# Fitting a minibinder to a single-stranded DNA-binding protein

How can a small protein grip a surface that mixes greasy side chains, exposed strand backbone and positive charge? This site on a single-stranded DNA-binding protein offers all three. Our 67-residue minibinder starts with a loop along the target's strands and its second helix against a target helix.

Target sequence: MSERIWNQRMLGMTFNAVDGRITIFRSTLEALGWPVYYRFLYNRQANQVAVQNCAAEDVGSHKTPKLNEGNSCEIKCKALVQMIYRDAHWNKSRTYRMEGKSIPGQKLVSFDLSTPFLVENGKALDESPTKPLCGENTSAAESSSALPIKRDSGAV

Starting binder: EEEEEEEDLSEEERRMIAIMREKMKKAKKKGPPPNQEWRPIPYRGLDGASPRVLDAILRIWDELLSQ

Backbone model:
Amino acid sequence: MSERIWNQRMLGMTFNAVDGRITIFRSTLEALGWPVYYRFLYNRQANQVAVQNCAAEDVGSHKTPKLNEGNSCEIKCKALVQMIYRDAHWNKSRTYRMEGKSIPGQKLVSFDLSTPFLVENGKALDESPTKPLCGENTSAAESSSALPIKRDSGAV
Amino acid sequence: EEEEEEEDLSEEERRMIAIMREKMKKAKKKGPPPNQEWRPIPYRGLDGASPRVLDAILRIWDELLSQ
Repeated sequence: MSERIWNQRMLGMTFNAVDGRITIFRSTLEALGWPVYYRFLYNRQANQVAVQNCAAEDVGSHKTPKLNEGNSCEIKCKALVQMIYRDAHWNKSRTYRMEGKSIPGQKLVSFDLSTPFLVENGKALDESPTKPLCGENTSAAESSSALPIKRDSGAV
Repeated sequence: EEEEEEEDLSEEERRMIAIMREKMKKAKKKGPPPNQEWRPIPYRGLDGASPRVLDAILRIWDELLSQ
């Protein structure tokens, strides 16, 4: 067979604020080498989050759950999801997905919180990347105060 | 008379942070230090915690790594 570096589908992770849920794609777990234990890492300065293959005794370690019927791990982590949504200024009524970058030397897959995809199709996976956010408000939010002022009362 | 709810952290949250600080001190001693760019997010035992607890945990990492 060809090289065993699997460039399958997107190395993905999805955040949902309604349930405080994180979904880690099978491809991401495969790129991590099928970790028995994993942890989340955060780099606030770079606006990045990562999933790392780690040891059971590492701080923040959690046993990797089994894959669900959708070929992903679902994790309840309300505090982390809420912190990410707050820091990234995401709309809490929306679900966001990120394409990760494998960094094998650190046994992690990193995700850039500045370039998410919106997820609206339920079970229809987005096989092609779309623009990170459809609105321009996020690209100039600091200067125009273009925060998602829309729907704050309706997006509960 | 109603007390003001201007406290950033509840008593339970402060206890969570204190417990996590001790665990993080032990983990710092066991192996190589965390990468300076990456901060592990401990969420086990943080059921019901607010994002402010994670803010405090990130500050604890900064303190421990500066020692």

All structures and changes in binding here are computed, not measured. Each design is made from the best so far, called the working design, and compared with it.

## 1. E to G at position 37

The binder's loop residue E37 only grazes target Y42 and N43. Does glycine make it bind better?

Yes, predicted binding goes up, and this becomes the working design. G37 makes similarly faint contact, while binder N35 now rests on target Q106. Glycine may let the loop adopt a backbone shape that glutamate resists.

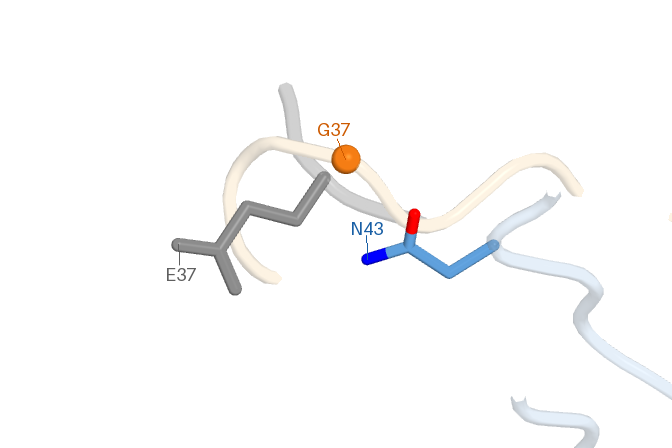
Position 37 near target N43, with the old side chain gray, the new one orange and target residues blue. These views use one predicted model apiece and draw its polar contacts as dashes; the description keeps to bonds found in a majority of the models.

## 2. G to N at position 48

The binder's G48, also in the loop, has no lasting contact with the target. Where does an asparagine variant stand?

About level in predicted binding, so G48 stays. N48 finds no partner either. Binder D47 gains a backbone hydrogen bond with target K78, with no evident benefit.

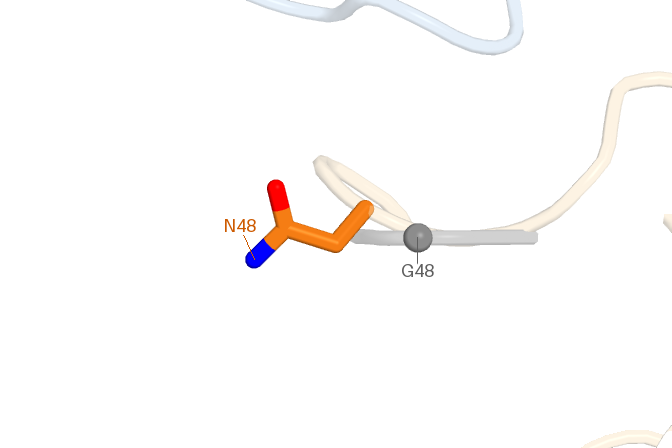
The G to N change at position 48, with no target residue close enough to draw.

## 3. Y to V at position 43, R to Q at position 44

In the binder's loop, Y43 hydrogen-bonds to target Y38 and lies against F40, H62, I75 and C77. Binder R44 touches target H62. Does a variant with V43 and Q44 hold on more tightly?

Seemingly yes, in the prediction, and both changes are carried forward. V43 gives up target Y38 and I75 but keeps F40, H62 and C77, while Q44 still meets H62. A compact side chain may fit better than the ring, but neither change can be credited separately.

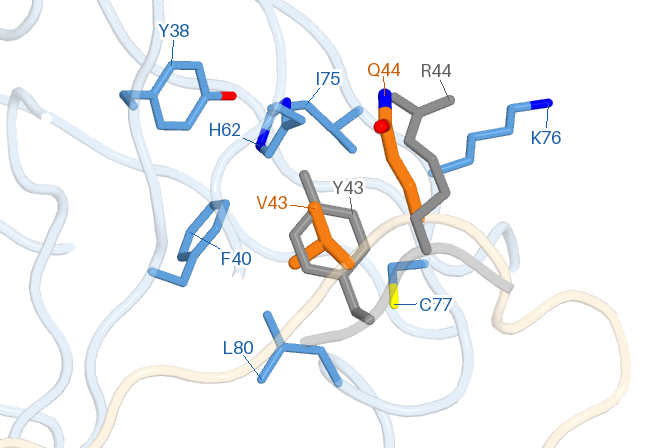
Y to V at position 43 and R to Q at position 44, with target Y38, F40, H62, I75 and C77.

## 4. I to V at position 41

The binder's I41 pairs its backbone with target F40 and nestles among F40, Y42 and L80. Does valine favor or disfavor complex formation?

Neither, by the calculation, so I41 stays. The shorter V41 no longer reaches target L80 but keeps the rest, including the backbone hydrogen bond, which may matter more.

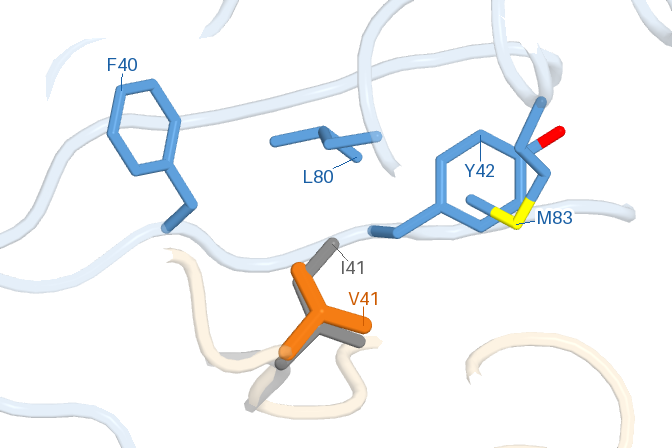
I to V at position 41, among target F40, Y42, L80 and M83.

## 5. P to L at position 40, V to S at position 43

The binder's P40 sits on target R39, L41 and V59, and its V43 on F40, H62 and C77. How do leucine and serine, respectively, affect recognition?

Predicted recognition suffers, and the pair is dropped. L40 keeps proline's partners, while S43 loses target C77 and hydrogen-bonds to H62. Binder A27 gains target V59, but binder W38 loses L108 and W61 loses V59. The loop may be sitting differently, through either change.

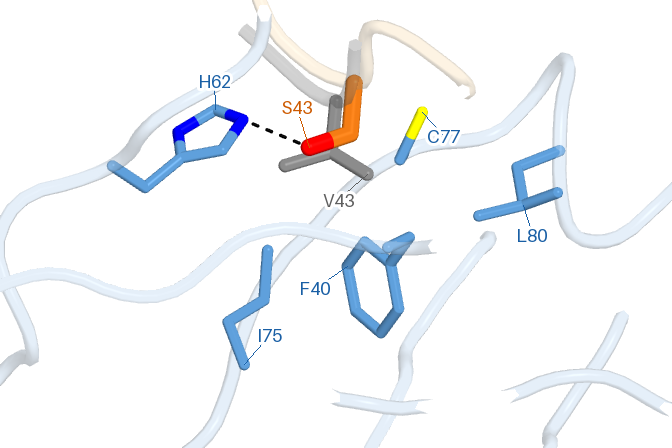
V to S at position 43, with target F40, H62, I75, C77 and L80.

## 6. Q to K at position 44

The binder's Q44 leans on target H62. Would you expect lysine to destabilize the complex?

No, computed stability stays about the same, and Q44 remains. K44 makes the same contact, suggesting that charge matters little here.

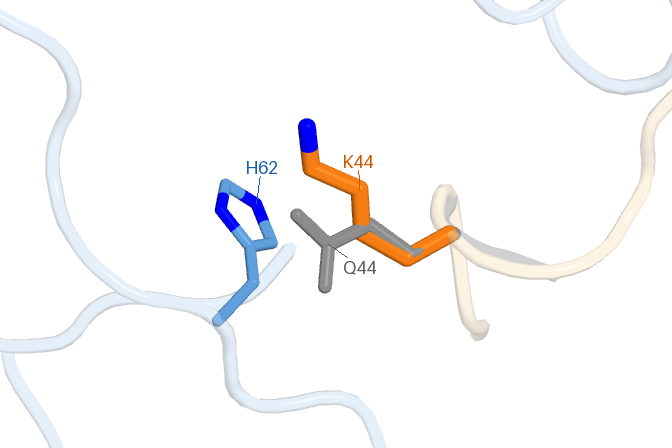
Q to K at position 44, beside target H62.

## 7. K to I at position 23, D to Q at position 55

K23, in the binder's first helix, brushes target V59. D55, in its second, forms salt bridges with target R44 and R86. Do I23 and Q55 improve binding?

No, the design is predicted to bind worse and is set aside. I23 remains marginal, while Q55 touches target M83 and, being neutral, forms no salt bridges. That loss is the likelier cause, though it is not tested alone.

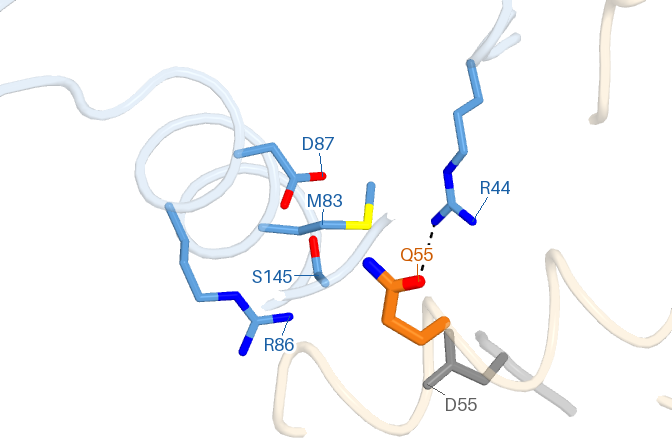
D to Q at position 55, with target R44, M83, R86 and D87.

## 8. V to I at position 43, Q to R at position 44

The binder's V43 touches target F40, H62 and C77, and its Q44 touches H62. Where does a variant with I43 and R44 stand?

Level in predicted binding, so the working design stands. I43 also reaches target Y38, and binder R44 stays on H62. Arginine's harmless return hints that the earlier gain came from replacing tyrosine.

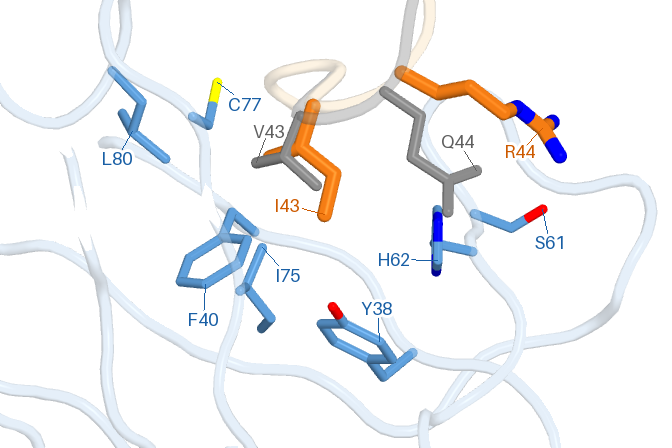
V to I at position 43 and Q to R at position 44, with target Y38, F40, S61, H62 and C77.

## 9. M to R at position 20, P to Y at position 40

M20, in the binder's first helix, skims target V59, and binder P40 contacts R39, L41 and V59. Do R20 and Y40 tighten the hold?

Seemingly not; the modelled grip stays similar, and neither is kept. R20 has no stable contact, while Y40 keeps proline's partners and hydrogen-bonds to target R39. Binder A27 gains target V59 and I41 gains L41, but W38 loses L108. These shifts may cancel.

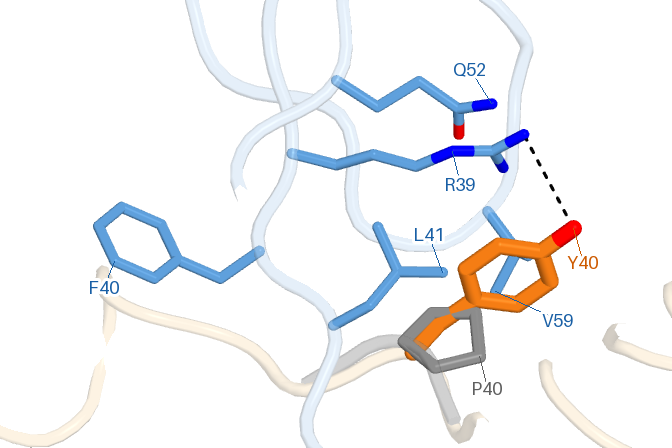
P to Y at position 40, with target R39, L41, Q52 and V59.

## 10. R to Q at position 39, A to V at position 49

In the binder's loop, R39 pairs its backbone with target Y42, and A49 lies just within reach of target A79. Do Q39 and V49 favor or disfavor the complex?

They strongly disfavor it in the prediction and are discarded. Both positions keep their contacts, and only binder P40's contact with target L41 disappears. The contacts do not explain so large a drop or show which change causes it.

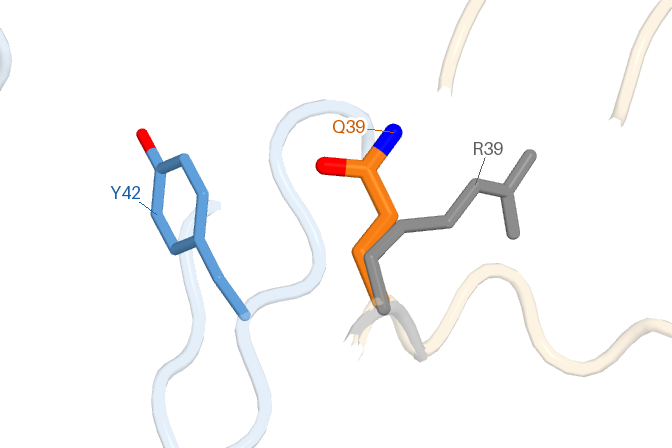
R to Q at position 39, beside target Y42.

## 11. W to F at position 38

The binder's W38 covers target L41, Y42, N43, Q48, V49, A50, L108 and S110. How does phenylalanine affect recognition?

Predicted recognition looks essentially the same, and W38 stays. F38 misses target L108 and S110 but covers the rest, so a smaller aromatic ring seems sufficient.

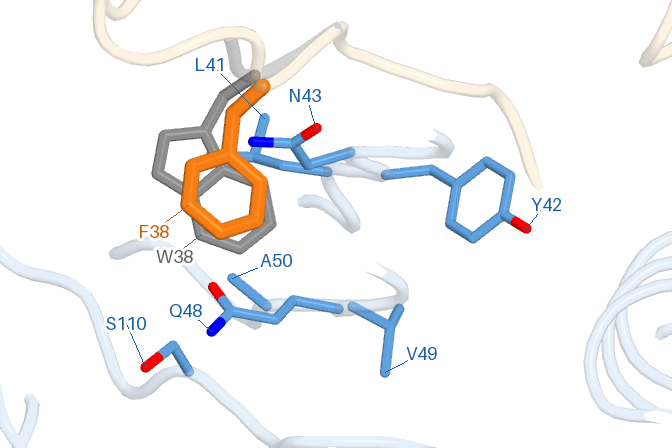
W to F at position 38, with target L41, Y42, N43, Q48, V49, A50 and S110.

## 12. M to L at position 24, P to A at position 40

M24, in the binder's first helix, grazes target V59, while binder P40 rests on R39, L41 and V59. Would L24 and A40 destabilize the complex?

No, computed stability is about unchanged, and the working design stays. A40 keeps only target R39, but binder L24 and A27 now settle on V59, perhaps compensating.

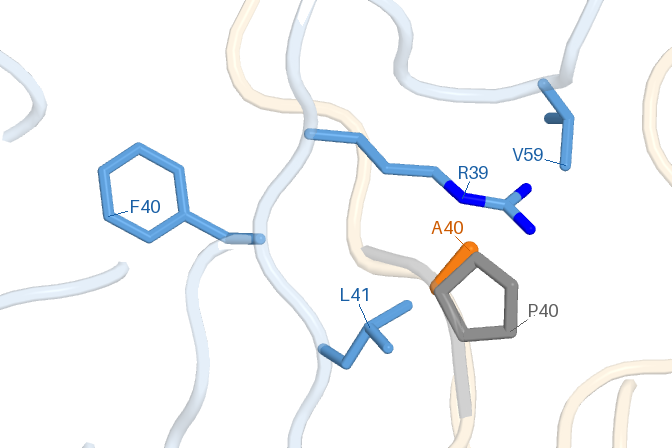
P to A at position 40, with target R39, F40, L41 and V59.

## 13. N to P at position 35

The binder's loop residue N35 here makes only glancing contact with target Q52, Q106 and L108. Does proline make it bind better?

Yes, predicted binding rises, and this becomes the working design. P35 sits against target Q106. Binder A27 gains target V59, while binder I41 loses its packing on F40. Proline restricts the backbone and may hold the loop in a suitable shape.

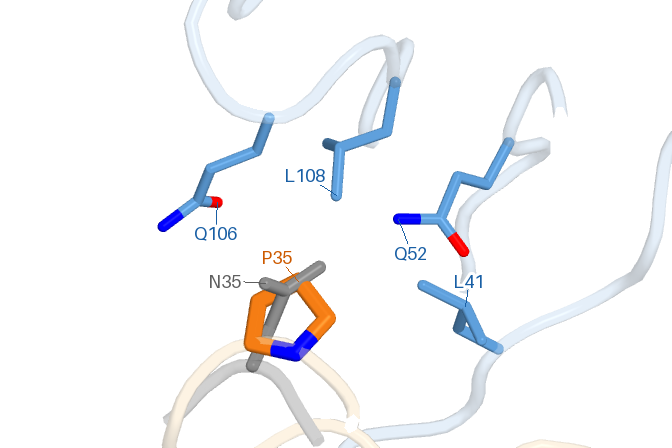
N to P at position 35, with target L41, Q52, Q106 and L108.

## 14. W to F at position 38, P to L at position 40

The binder's W38 spans its broad patch on the target's strands, and its P40 now touches target R39 and L41. Where does a variant with F38 and L40 stand?

Behind in predicted binding, so neither is kept. F38 loses target V49, L108 and S110, while L40 adds V59 and G60, and binder I41 gains F40 and L41. However, binder G37 loses a backbone hydrogen bond to target N43, and binder W61 leaves V59. Leucine, present in both weaker designs altered at position 40, may displace the loop.

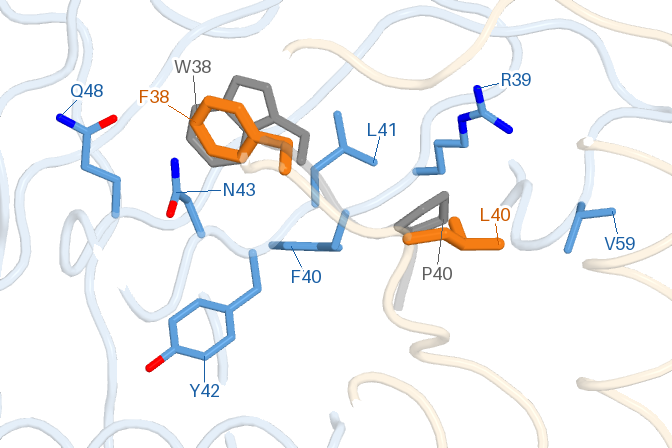
W to F at position 38 and P to L at position 40, with target R39, L41, Y42, N43 and V59.

## 15. G to A at position 37

The backbone of the binder's G37 hydrogen-bonds to target N43. Does an alanine variant hold on more tightly?

Seemingly not; its predicted grip loosens greatly, and G37 stays. A37 loses that bond and only skims target Y42 and N43. Binder P35 also leaves target Q106, and L58 leaves M83. Both alanine and glutamate trail glycine, suggesting that the loop needs a shape that even a methyl group hinders.

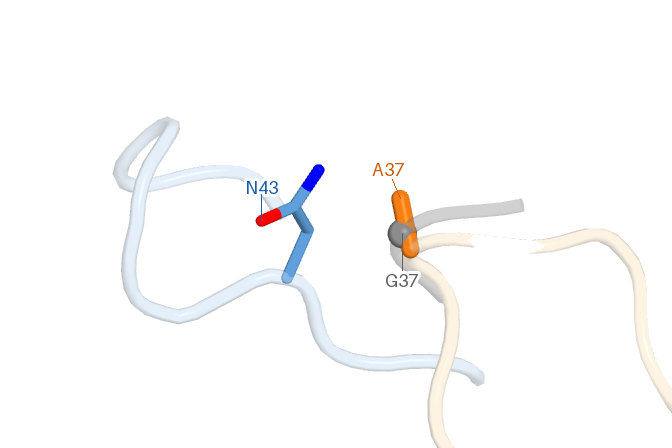
G to A at position 37, beside target N43.

## 16. W to F at position 38

The binder's W38 still covers the patch around target L41, Y42 and A50. With P35 in place, does phenylalanine alone favor or disfavor the complex?

Neither, by the calculation, and W38 remains. F38 loses target V49, L108 and S110 at no clear cost. This points to L40, alone or combined with F38, as the trouble in design 14.

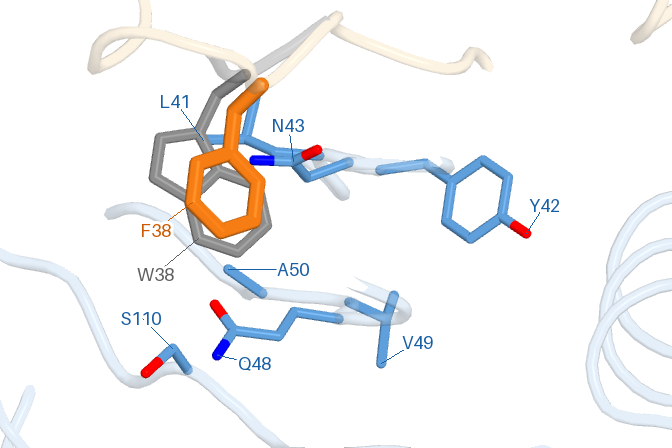
W to F at position 38, with target L41, Y42, N43, Q48, V49, A50 and S110.

## 17. P to L at position 35

The binder's P35 rests on target Q106. How does leucine affect recognition?

Predicted recognition suffers, so P35 stays. L35 finds no steady partner, and binder G37 loses its bond to target N43, although binder I41 regains F40. Proline's advantage over both leucine and asparagine probably lies in backbone shape rather than greasiness.

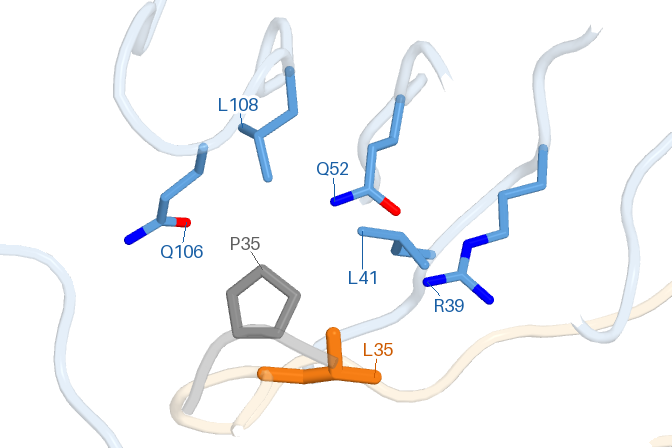
P to L at position 35, with target R39, L41, Q52, Q106 and L108.

## 18. V to A at position 43

The binder's V43 now touches target F40, H62, I75 and C77. Would you expect alanine to destabilize the complex?

No, computed stability stays about the same, and V43 is retained. A43 keeps only target F40, but binder I41 gains F40 and L46 gains C77, perhaps filling in. Meanwhile binder L58 loses target M83, and binder R52 approaches the like-charged target R86.

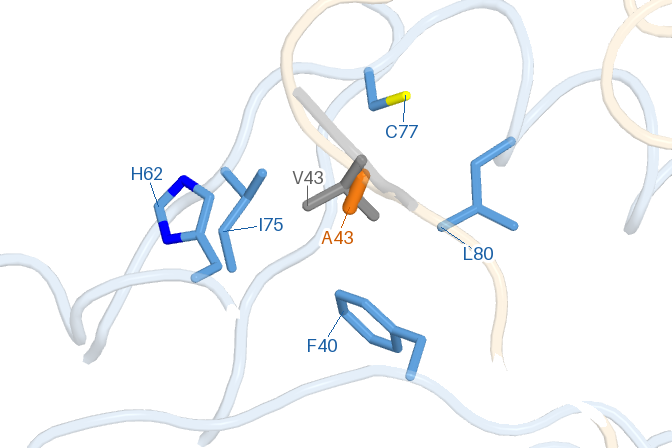
V to A at position 43, with target F40, H62, I75, C77 and L80.

## The resulting design

Design 13 is the best overall, carrying P35, G37, V43 and Q44. It is predicted to bind far better than the starting binder, and its interface is modelled with confidence.

Final binder: EEEEEEEDLSEEERRMIAIMREKMKKAKKKGPPPPQGWRPIPVQGLDGASPRVLDAILRIWDELLSQ

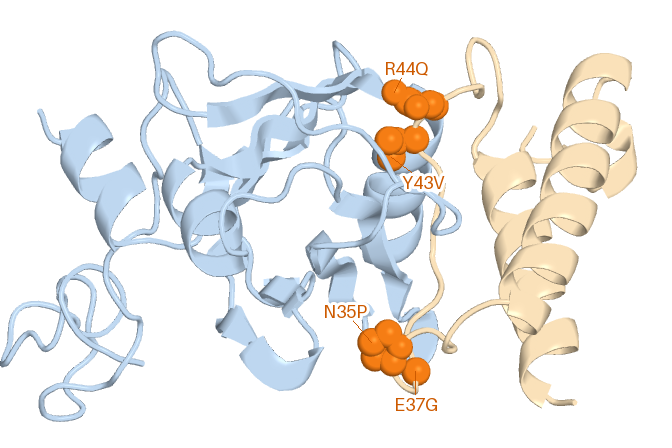
The whole final complex, with the target pale blue, the binder pale orange and side chains that differ from the start as orange spheres.

## What this target wants

The predictions favor a well-shaped binder loop, with proline at 35 against target Q106 and glycine at 37 beside target N43. An aromatic ring at binder position 38, either W or F, covers the strands, and the backbones of 39 and 41 pair with target Y42 and F40. Position 41 accepts I or V. Position 43 suits a nonpolar aliphatic side chain (V, I or A) near target F40, while 44 accepts Q, K or R.

In the binder's second helix, P51, L54 and L58 cover the surface around target M83, and W61 meets V59, though none of these was varied. An acid at 55, facing target R44 and R86, looks worth keeping.

The predictions argue against alanine or glutamate at binder position 37, leucine at 35 and probably leucine at 40. They also disfavor Q39 with V49, I23 with Q55, and L40 with S43, each tested only as a pair. Extra contacts alone are a poor guide, since several designs gain them without any rise in predicted binding.